A nanobody against a cork oak pentatricopeptide repeat protein

The surface covered by this binder consisted of several short helices and the loops between them, mixing hydrophobic side chains with polar and charged ones. It belonged to a pentatricopeptide repeat-containing protein from Quercus suber, of which the sequence here may be a single domain.

Target sequence: MVVKTFLGIHCACVHGGLVSEGKEYFRRMSEEFGITPLIQHHGCMVDLFGRAGLIQEARNLVNSMPMDPDVPVWGALLSGSRMHGNIETREIALIEN

Starting nanobody sequence: EVQLVESGGGQVETGGSLRLSCQASGSTSDINLLAWFRQRPGKEREFVATINNFLETITYGSSVKGRFTISRDNAKSTVYLQMNSLKPEDTAVYYCYARVNLRRSWGQGTQVTVSS

Structure prediction before any mutation:
């Protein structure tokens, strides 16, 4: 229940472009509610930052994952990197996908 | 490229304590997360603890929460795992982990053995 609630909150942040809010909800989920973030939570964060054009921060998010990114996570990074012309990020995301 | 070297493993009695260190070298300025994993005999590698400086979170596996503490010395590019109240079930090879420039790095591991 609480895990699905945070997934819904992060999804809403993605649609609203609410970067700071998404980051804060992620922290609260982990630190205040004791919920270990799932790969889906990480993926939402990468998508949020990538859509906002914050490509280096999206890279930082992938670098901050304690599990291997899956196809949706790499896809989110790839999508954002195309908008910024970040060739290095795009090439790495393609190789790892 | 980042290289990770673990130290501090050894043998200890049930109820004892050990402190593991993970020293990072190479391109360390981009490290946002350092994590500890372990592989118990006959088991798959499992998550133990992580410290995430970008998201400002610290997370523990359920079996170690309350007994283990992760900390970081940014000046030394070092992460520590303080292990208290050790149990025989904590016997494992402990690995340090990071991802830098989207590429994962693992240390070689350090053996921790907790005797009955």
């Amino acid at each position: 229940m609480v895990v699905k609630t945070f997934l819904g909150i992060h999804c809403a942040c993605v649609h609203g472009g609410l970067v700071s809010e998404g980051k804060e909800y992620f922290r609260r989920m982990s630190e205040e509610f004791g919920i270990t973030p799932l790969i889906q939570h990480h993926g939402c964060m990468v998508d949020l930052f990538g859509r906002a054009g914050l490509i280096q921060e999206a890279r930082n998010l992938v670098n901050s994952m304690p599990m291997d990114p899956d196809v949706p996570v790499w896809g989110a990074l790839l999508s954002g990197s195309r908008m910024h012309g970040n060739i290095e990020t795009r090439e790495i995301a393609l190789i790892e996908n | 490229e980042v290289q990770l070297v673990e130290s501090g493993g050894g043998q200890v009695e049930t109820g004892g304590s050990l402190r593991l260190s993970c020293q990072a070298s190479g391109s360390t300025s981009d490290i946002n997360l350092l994590a500890w994993f372990r592989q118990r005999p006959g088991k798959e590698r499992e998550f133990v603890a992580t410290i995430n400086n970008f998201l400002e979170t610290i997370t523990y596996g359920s079996s170690v929460k309350g007994r283990f503490t992760i900390s970081r010395d940014n000046a030394k590019s070092t992460v520590y795992l303080q292990m208290n109240s050790l149990k025989p079930e904590d016997t494992a090879v402990y690995y340090c982990y990071a991802r830098v420039n989207l590429r994962r790095s693992w240390g070689q591991g350090t053996q921790v053995t907790v005797s009955s």

Residues are numbered sequentially along each chain, not by an antibody scheme. Every complex was modeled, so the structures and binding outcomes are predictions rather than measurements.

At the start, the binder's CDR2 loop lay against the target's Phe26 and Leu61, CDR1 met the helix carrying Asn60 and Ser64, and CDR3 reached Asp68 and a hydrophobic patch around Trp74. Each trial made replacements in the incumbent, the best design up to that point, and was compared with it.

Trial 1 made L33I/R103N. In CDR1, Leu33 rested against the target's Ser64 and Pro66, while Arg103 in CDR3 had no steady partner. The pair was expected to reduce affinity. The variant could not be placed reliably on the target. Isoleucine branches close to the backbone and may have fitted poorly, but either replacement could have been responsible.

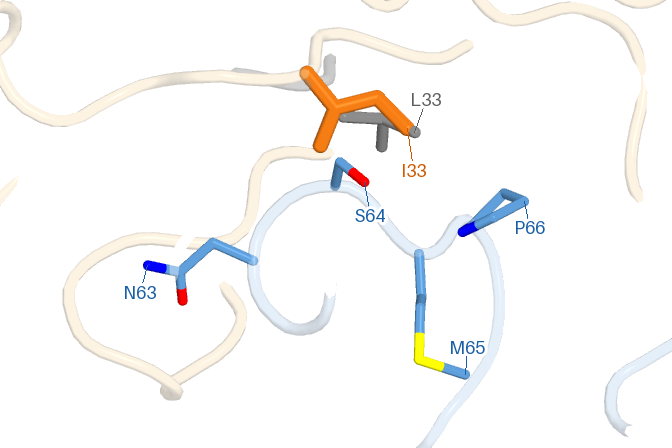
L33I beside the target's Ser64 and Pro66, with the old side chain gray, the new one orange and target residues blue. Each close-up shows one of several predicted models, with close polar atoms joined by dashes; some don't hold up in repeat predictions, and the text doesn't count them.

Trial 2, R99S/R104Y, changed two CDR3 arginines that formed salt bridges with the target's Asp68. Arg99 also lay along the target's Val62, Asn63 and Pro69. The prediction was reduced affinity, with no dependable model of the complex. Neither serine nor tyrosine is charged, so leaving the aspartate without a positive partner was a plausible cause.

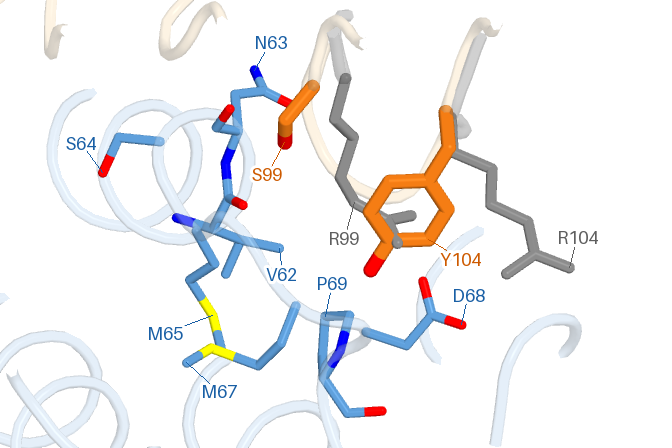
R99S/R104Y laid onto the earlier design's pose, near the target's Val62, Asn63, Asp68 and Pro69.

Trial 3 introduced E56T/T57Y in CDR2. Glu56 only grazed the target's Arg27 and Glu31, whereas Thr57 sat against both, along with Phe26 and Ser30. Affinity was expected to stay about the same, and the incumbent remained. The variant's position was uncertain, leaving it unclear how the larger ring was accommodated.

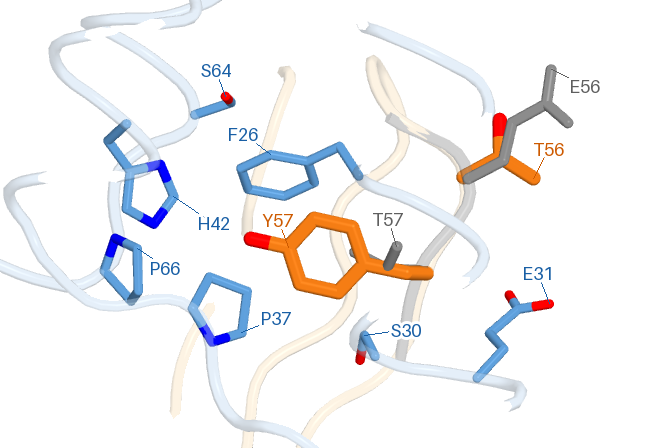
E56T/T57Y with the target's Phe26, Ser30, Glu31 and His42.

Trial 4 combined I58T/V100A. Ile58 in CDR2 hydrogen bonded to the target's Glu31 through its backbone, and Val100 in CDR3 brushed the target's Asn63. This combination was expected to enhance affinity and became the incumbent. Thr58 kept the backbone bond and added a side-chain bond to Glu31, while Ala100 stayed peripheral. Elsewhere, the binder's Tyr97 gained a bond to the backbone of the target's Met65, although its Asn52 and Thr59 lost contacts. A hydroxyl suits a neighboring carboxylate and may explain the gain, but neither replacement was tested alone.

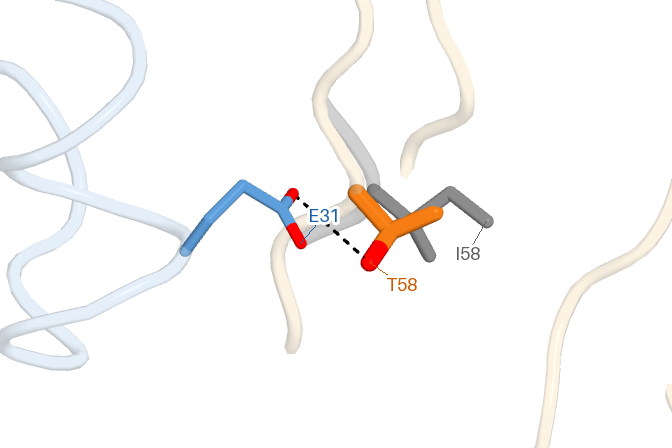
I58T next to the target's Glu31.

Trial 5 tested T59A, at a CDR2 position that now only skimmed the target's Ser30 and Pro37. Reduced affinity was expected, and no trustworthy binding arrangement emerged. Such light contacts did not explain the loss.

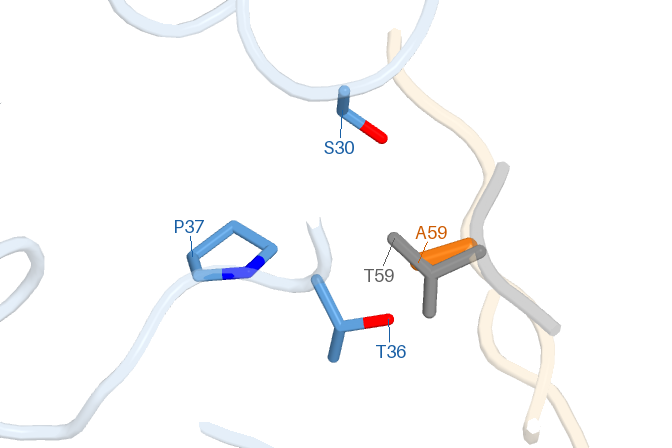
T59A near the target's Ser30, Thr36 and Pro37.

In trial 6 the replacements were N32A/L55F. Asn32 in CDR1 hydrogen bonded to the side chain and backbone of the target's Asn60, and Leu55 in CDR2 nestled against the target's Phe26 and Leu61. Together they were expected to reduce affinity. The modeling did not settle on a pose. Alanine cannot make side-chain hydrogen bonds, and phenylalanine may have crowded the leucine's space, so there were two possible causes.

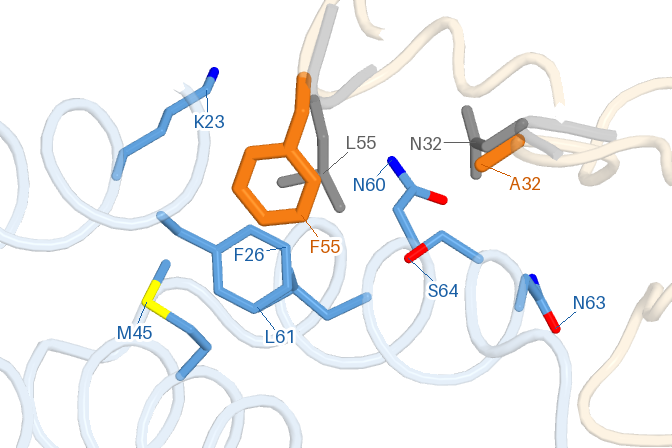
N32A/L55F among the target's Phe26, Met45, Asn60 and Leu61.

Trial 7, N32L/E56K, again changed the binder's partner for the target's Asn60, along with the glutamate loosely associated with the target's Arg27 and Glu31. Here too the forecast was reduced affinity, with an unresolved pose. Leucine approximates asparagine's size but lacks its amide, which hinted that hydrogen bonding mattered, though the charge reversal could also have contributed.

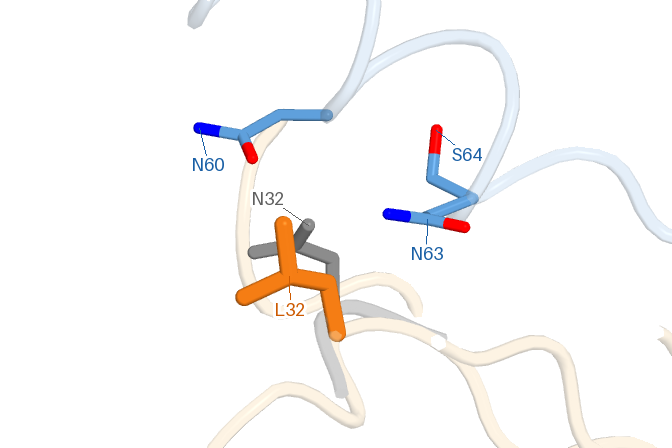
N32L beside the target's Asn60, Asn63 and Ser64.

Trial 8 made the single replacement L55A, shortening the side chain that met the target's Phe26 and Leu61. It was expected to reduce affinity greatly. No reliable complex was obtained, but the loss could be assigned to this one position. A methyl group probably left unfilled a hydrophobic space that leucine had fitted well.

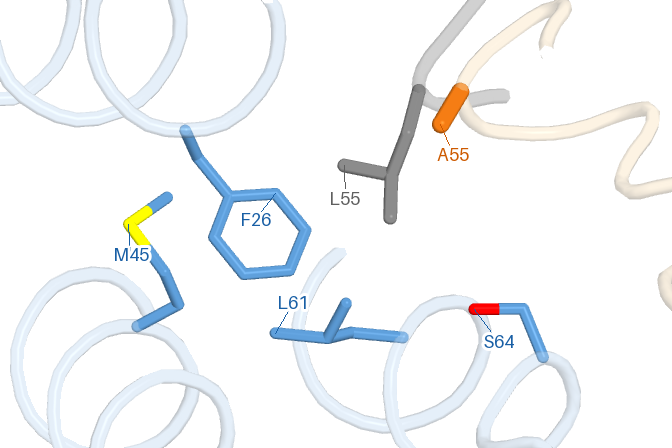
L55A facing the target's Phe26, Met45 and Leu61.

Trial 9 paired L33V/R99K. Leu33 still touched the target's Ser64 and Pro66, and Arg99 ran past the target's Val62, Asn63 and Pro69 to pair with Asp68. A large reduction in affinity was predicted, and the variant's placement was doubtful. Lysine keeps the charge but lacks arginine's broad guanidinium group, while valine branches near the backbone as isoleucine does. Either difference might have mattered.

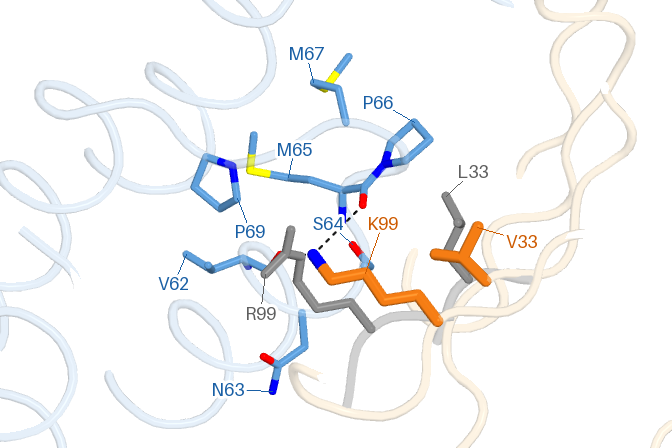
L33V/R99K along the target's Val62 to Met67 and Pro69.

Trial 10 examined Y97N in CDR3, where the tyrosine leaned on the target's Pro66 and hydrogen bonded to the backbone of Met65. This replacement was expected to reduce affinity. Its contacts could not be established, but asparagine is probably too short to do both jobs, and it offers no ring to lay against the proline.

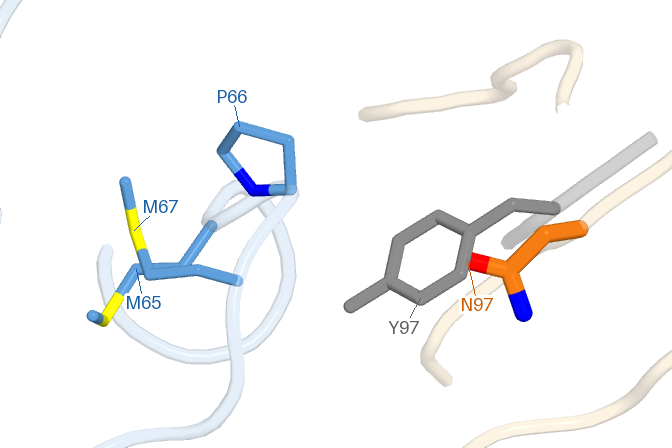
Y97N near the target's Met65, Pro66 and Met67.

Trial 11 made L33G, removing the side chain that rested on the target's Ser64 and Pro66. The change was expected to enhance affinity greatly, and the variant became the incumbent. Gly33 itself hardly met the target, but its neighbors gained: the binder's Asp30 formed a backbone hydrogen bond to the target's Asn63, and Asn32 settled against Asn63 and Ser64. The binder's Phe37 lost its contact with the target's Pro66, and Tyr97 lost its bond to Met65. Glycine's small size or backbone freedom probably let CDR1 approach the helix more closely. A residue can touch the target and still be in the way.

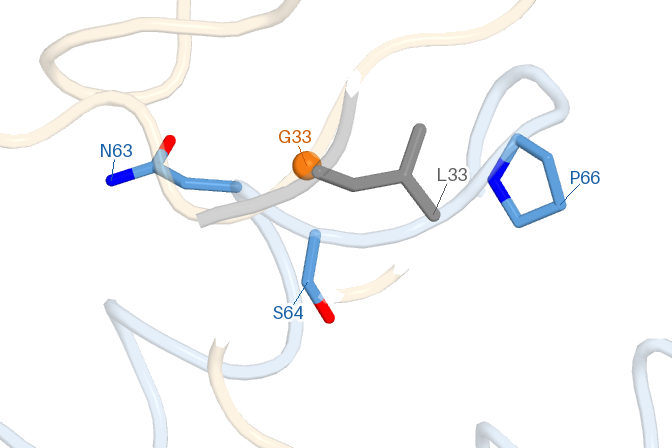
L33G beside the target's Asn63, Ser64 and Pro66.

Trial 12, E56D, shortened the acidic side chain at the fringe of the target's Arg27 and Glu31. Predicted affinity was essentially unchanged, so the incumbent stayed. Asp56 was just as peripheral, which probably explained the indifference, and the binder's Arg104 lost some contact with the target's Asp68.

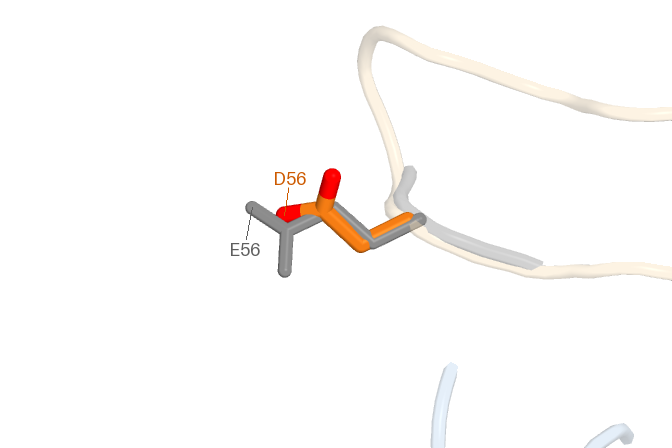
E56D, with no target residue close enough to be drawn.

Trial 13 brought together N52Y/T59A in CDR2. Asn52 hydrogen bonded to the target's Ser64, and Thr59 now touched the target's Thr36. Enhanced affinity was expected, and both replacements were carried forward. Tyr52 fitted among the target's Phe26, His42, Ser64 and Pro66 and hydrogen bonded to His42, while Ala59 met Pro37. The binder's framework residues Phe37 and Phe47 also gained contact with the target's Pro66, though Thr57 and Thr58 each gave up an interaction. The tyrosine seemed the likelier contributor, since its ring could fill space that asparagine left open and T59A alone had lowered predicted affinity. That test used an earlier incumbent, however, so the credit remained uncertain.

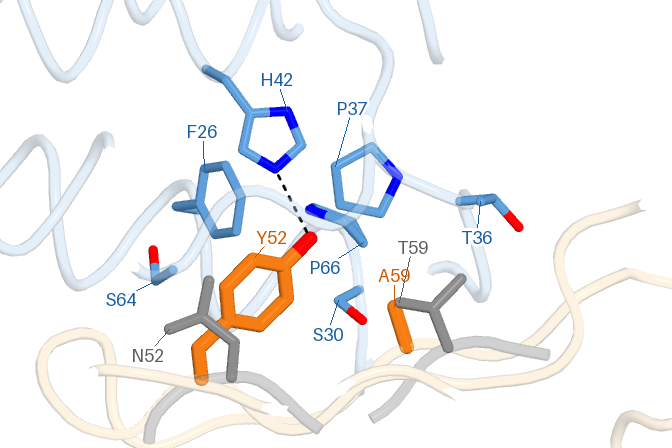
N52Y/T59A with the target's Phe26, Pro37, His42, Ser64 and Pro66.

Trial 14 made F54M/T57R, also in CDR2. Phe54 was surrounded by the target's Lys23, Phe49, Glu57, Asn60 and Leu61, with a backbone bond to Lys23. Thr57 touched the target's Phe26 and Arg27 and hydrogen bonded to Glu31. The pair was expected to reduce affinity sharply, and no convincing pose was found. Methionine may have filled the ring's site poorly, or the new arginine may have been repelled by the target's Arg27.

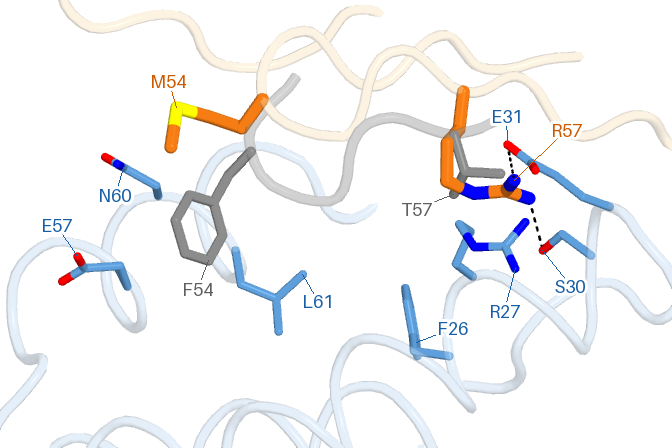
F54M/T57R near the target's Phe26, Arg27, Glu31, Asn60 and Leu61.

Trial 15 introduced G33D/T50V. Gly33 made only glancing contact with the target's Asn63 and Ser64, and Thr50 in CDR2 adjoined the target's Pro66. Affinity was expected to be much reduced. Asp33 gained a hydrogen bond to Ser64, but the binder's Asn32 lost its close fit against Asn63 and Ser64, and neither Val50 nor Ala35 retained contact with Pro66. Restoring a side chain at position 33 may have pushed CDR1 away again, although the valine's share was unknown.

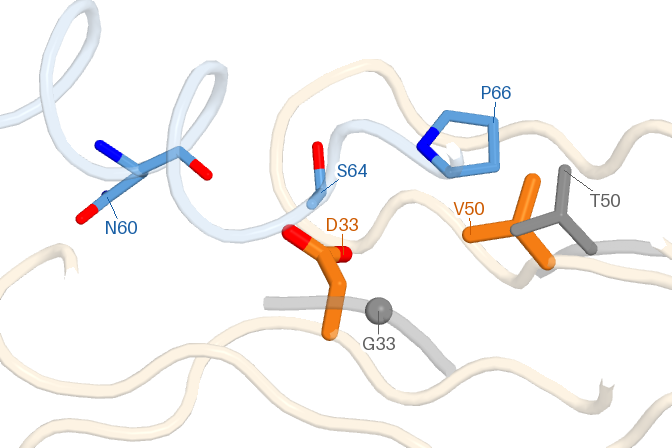
G33D/T50V beside the target's Asn60, Ser64 and Pro66.

Trial 16 changed CDR3 with R99E/L102D. Arg99 paired with the target's Asp68, while Leu102 sat among the target's Arg59, Val62, Trp74, Leu77 and Ile92, its backbone bonded to Asn63. The expected result was a steep reduction in affinity, without a credible pose. Both replacements looked chemically unfavorable, one bringing like charges together and the other putting a carboxylate into a largely hydrophobic patch.

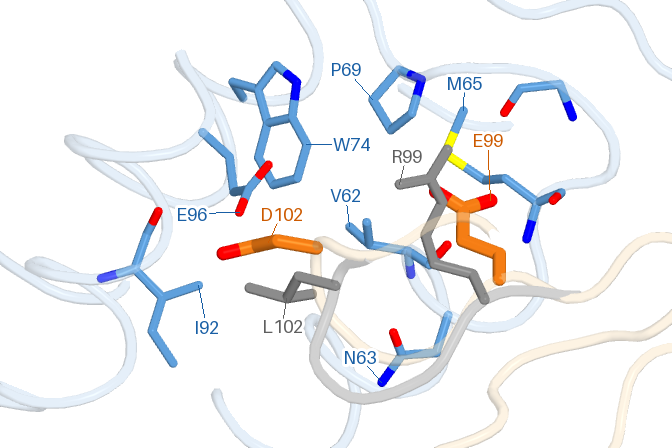
R99E/L102D laid onto the earlier design's pose, near the target's Val62, Pro69, Trp74 and Ile92.

Trial 17 tested R104S, replacing the other arginine that formed a salt bridge with the target's Asp68. Little change in affinity was expected, and the incumbent was retained. Ser104 scarcely reached the aspartate, while the binder's Arg99 and Asn32 gained hydrogen bonds to the target's backbone at Val62 and Asn63, respectively. The salt bridge from position 104 therefore seemed dispensable, perhaps because Arg99 remained.

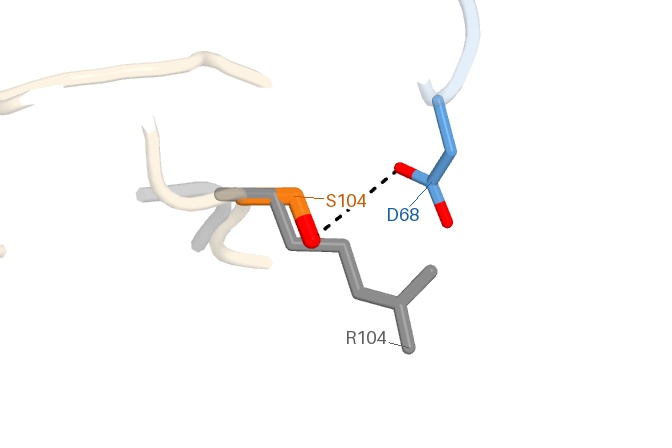
R104S next to the target's Asp68.

Trial 18 combined F54M/R99S, changing the ring between the target's Lys23, Phe49 and Leu61 and the arginine paired with its Asp68. This was expected to reduce affinity substantially. Met54 kept contact only with the target's Glu57 and Asn60, and Ser99 hydrogen bonded to Asn63 but made no salt bridge. CDR1 also lost contacts. The binder's Leu55 and Glu56 found new partners, but these apparently could not offset the combined losses.

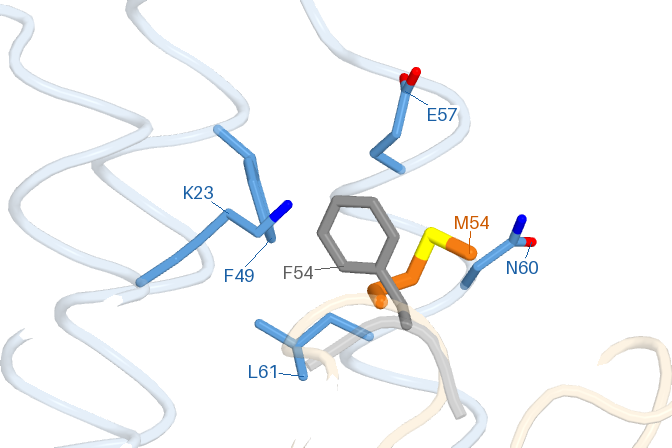
F54M among the target's Lys23, Phe49, Glu57, Asn60 and Leu61.

Trial 19 made N32F/Y97W. Asn32 hydrogen bonded to the target's Asn60 and lay against Asn63 and Ser64. Tyr97 by now covered the target's Pro66 and Met67, bonding to Asp68 and the Met67 backbone. Predicted affinity was greatly reduced. Phe32 touched only the target's Asn60, Trp97 rested on Met65 and Pro66, and neither kept the hydrogen bonds. Although the binder's Arg99 gained bonds to the target's backbone, Phe54 lost side-chain contact with Lys23 and Leu61. The larger rings probably sacrificed polar interactions and disturbed the fit nearby.

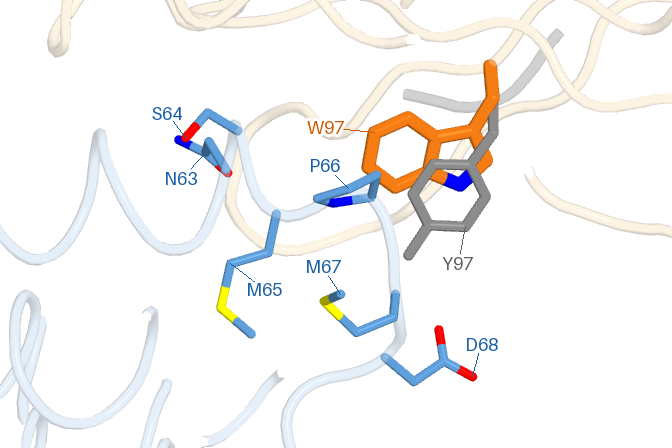
Y97W along the target's Asn63 to Asp68.

The best design overall came from trial 13 and carried L33G/N52Y/I58T/T59A/V100A. It was expected to enhance affinity greatly over the starting nanobody, and its interface was modeled with confidence.

Final nanobody sequence: EVQLVESGGGQVETGGSLRLSCQASGSTSDINGLAWFRQRPGKEREFVATIYNFLETTAYGSSVKGRFTISRDNAKSTVYLQMNSLKPEDTAVYYCYARANLRRSWGQGTQVTVSS

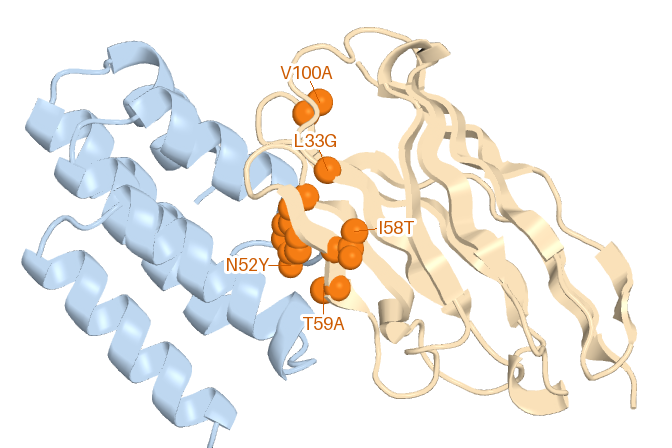
The whole final complex, with the target pale blue, the binder pale orange and the side chains that differ from the start as orange spheres.

For this target, the predictions favored a well-fitted hydrophobic center in CDR2: leucine at binder position 55 against the target's Phe26 and Leu61, with phenylalanine at 54 and tyrosine at 52, the latter reaching the target's His42. In CDR1 they favored glycine at 33, apparently letting Asn32 lie against the target's Asn60 helix. In CDR3 they favored tyrosine at 97 over the target's Pro66, arginine at 99 facing Asp68, and leucine at 102 in the Trp74 patch. Threonine at 58 suited the polar edge near the target's Glu31. The evidence was clearest for positions 33, 55 and 97, which were changed singly, while the other preferences rested on paired replacements.

Binder positions 56 and 104 appeared tolerant of the single replacements tried. The predictions argued against shrinking Leu55 or Tyr97 and, less directly, against a side chain at 33, a nonpolar residue at 32, any replacement tried for Arg99, and negative charge facing the target's Asp68 or its Trp74 patch.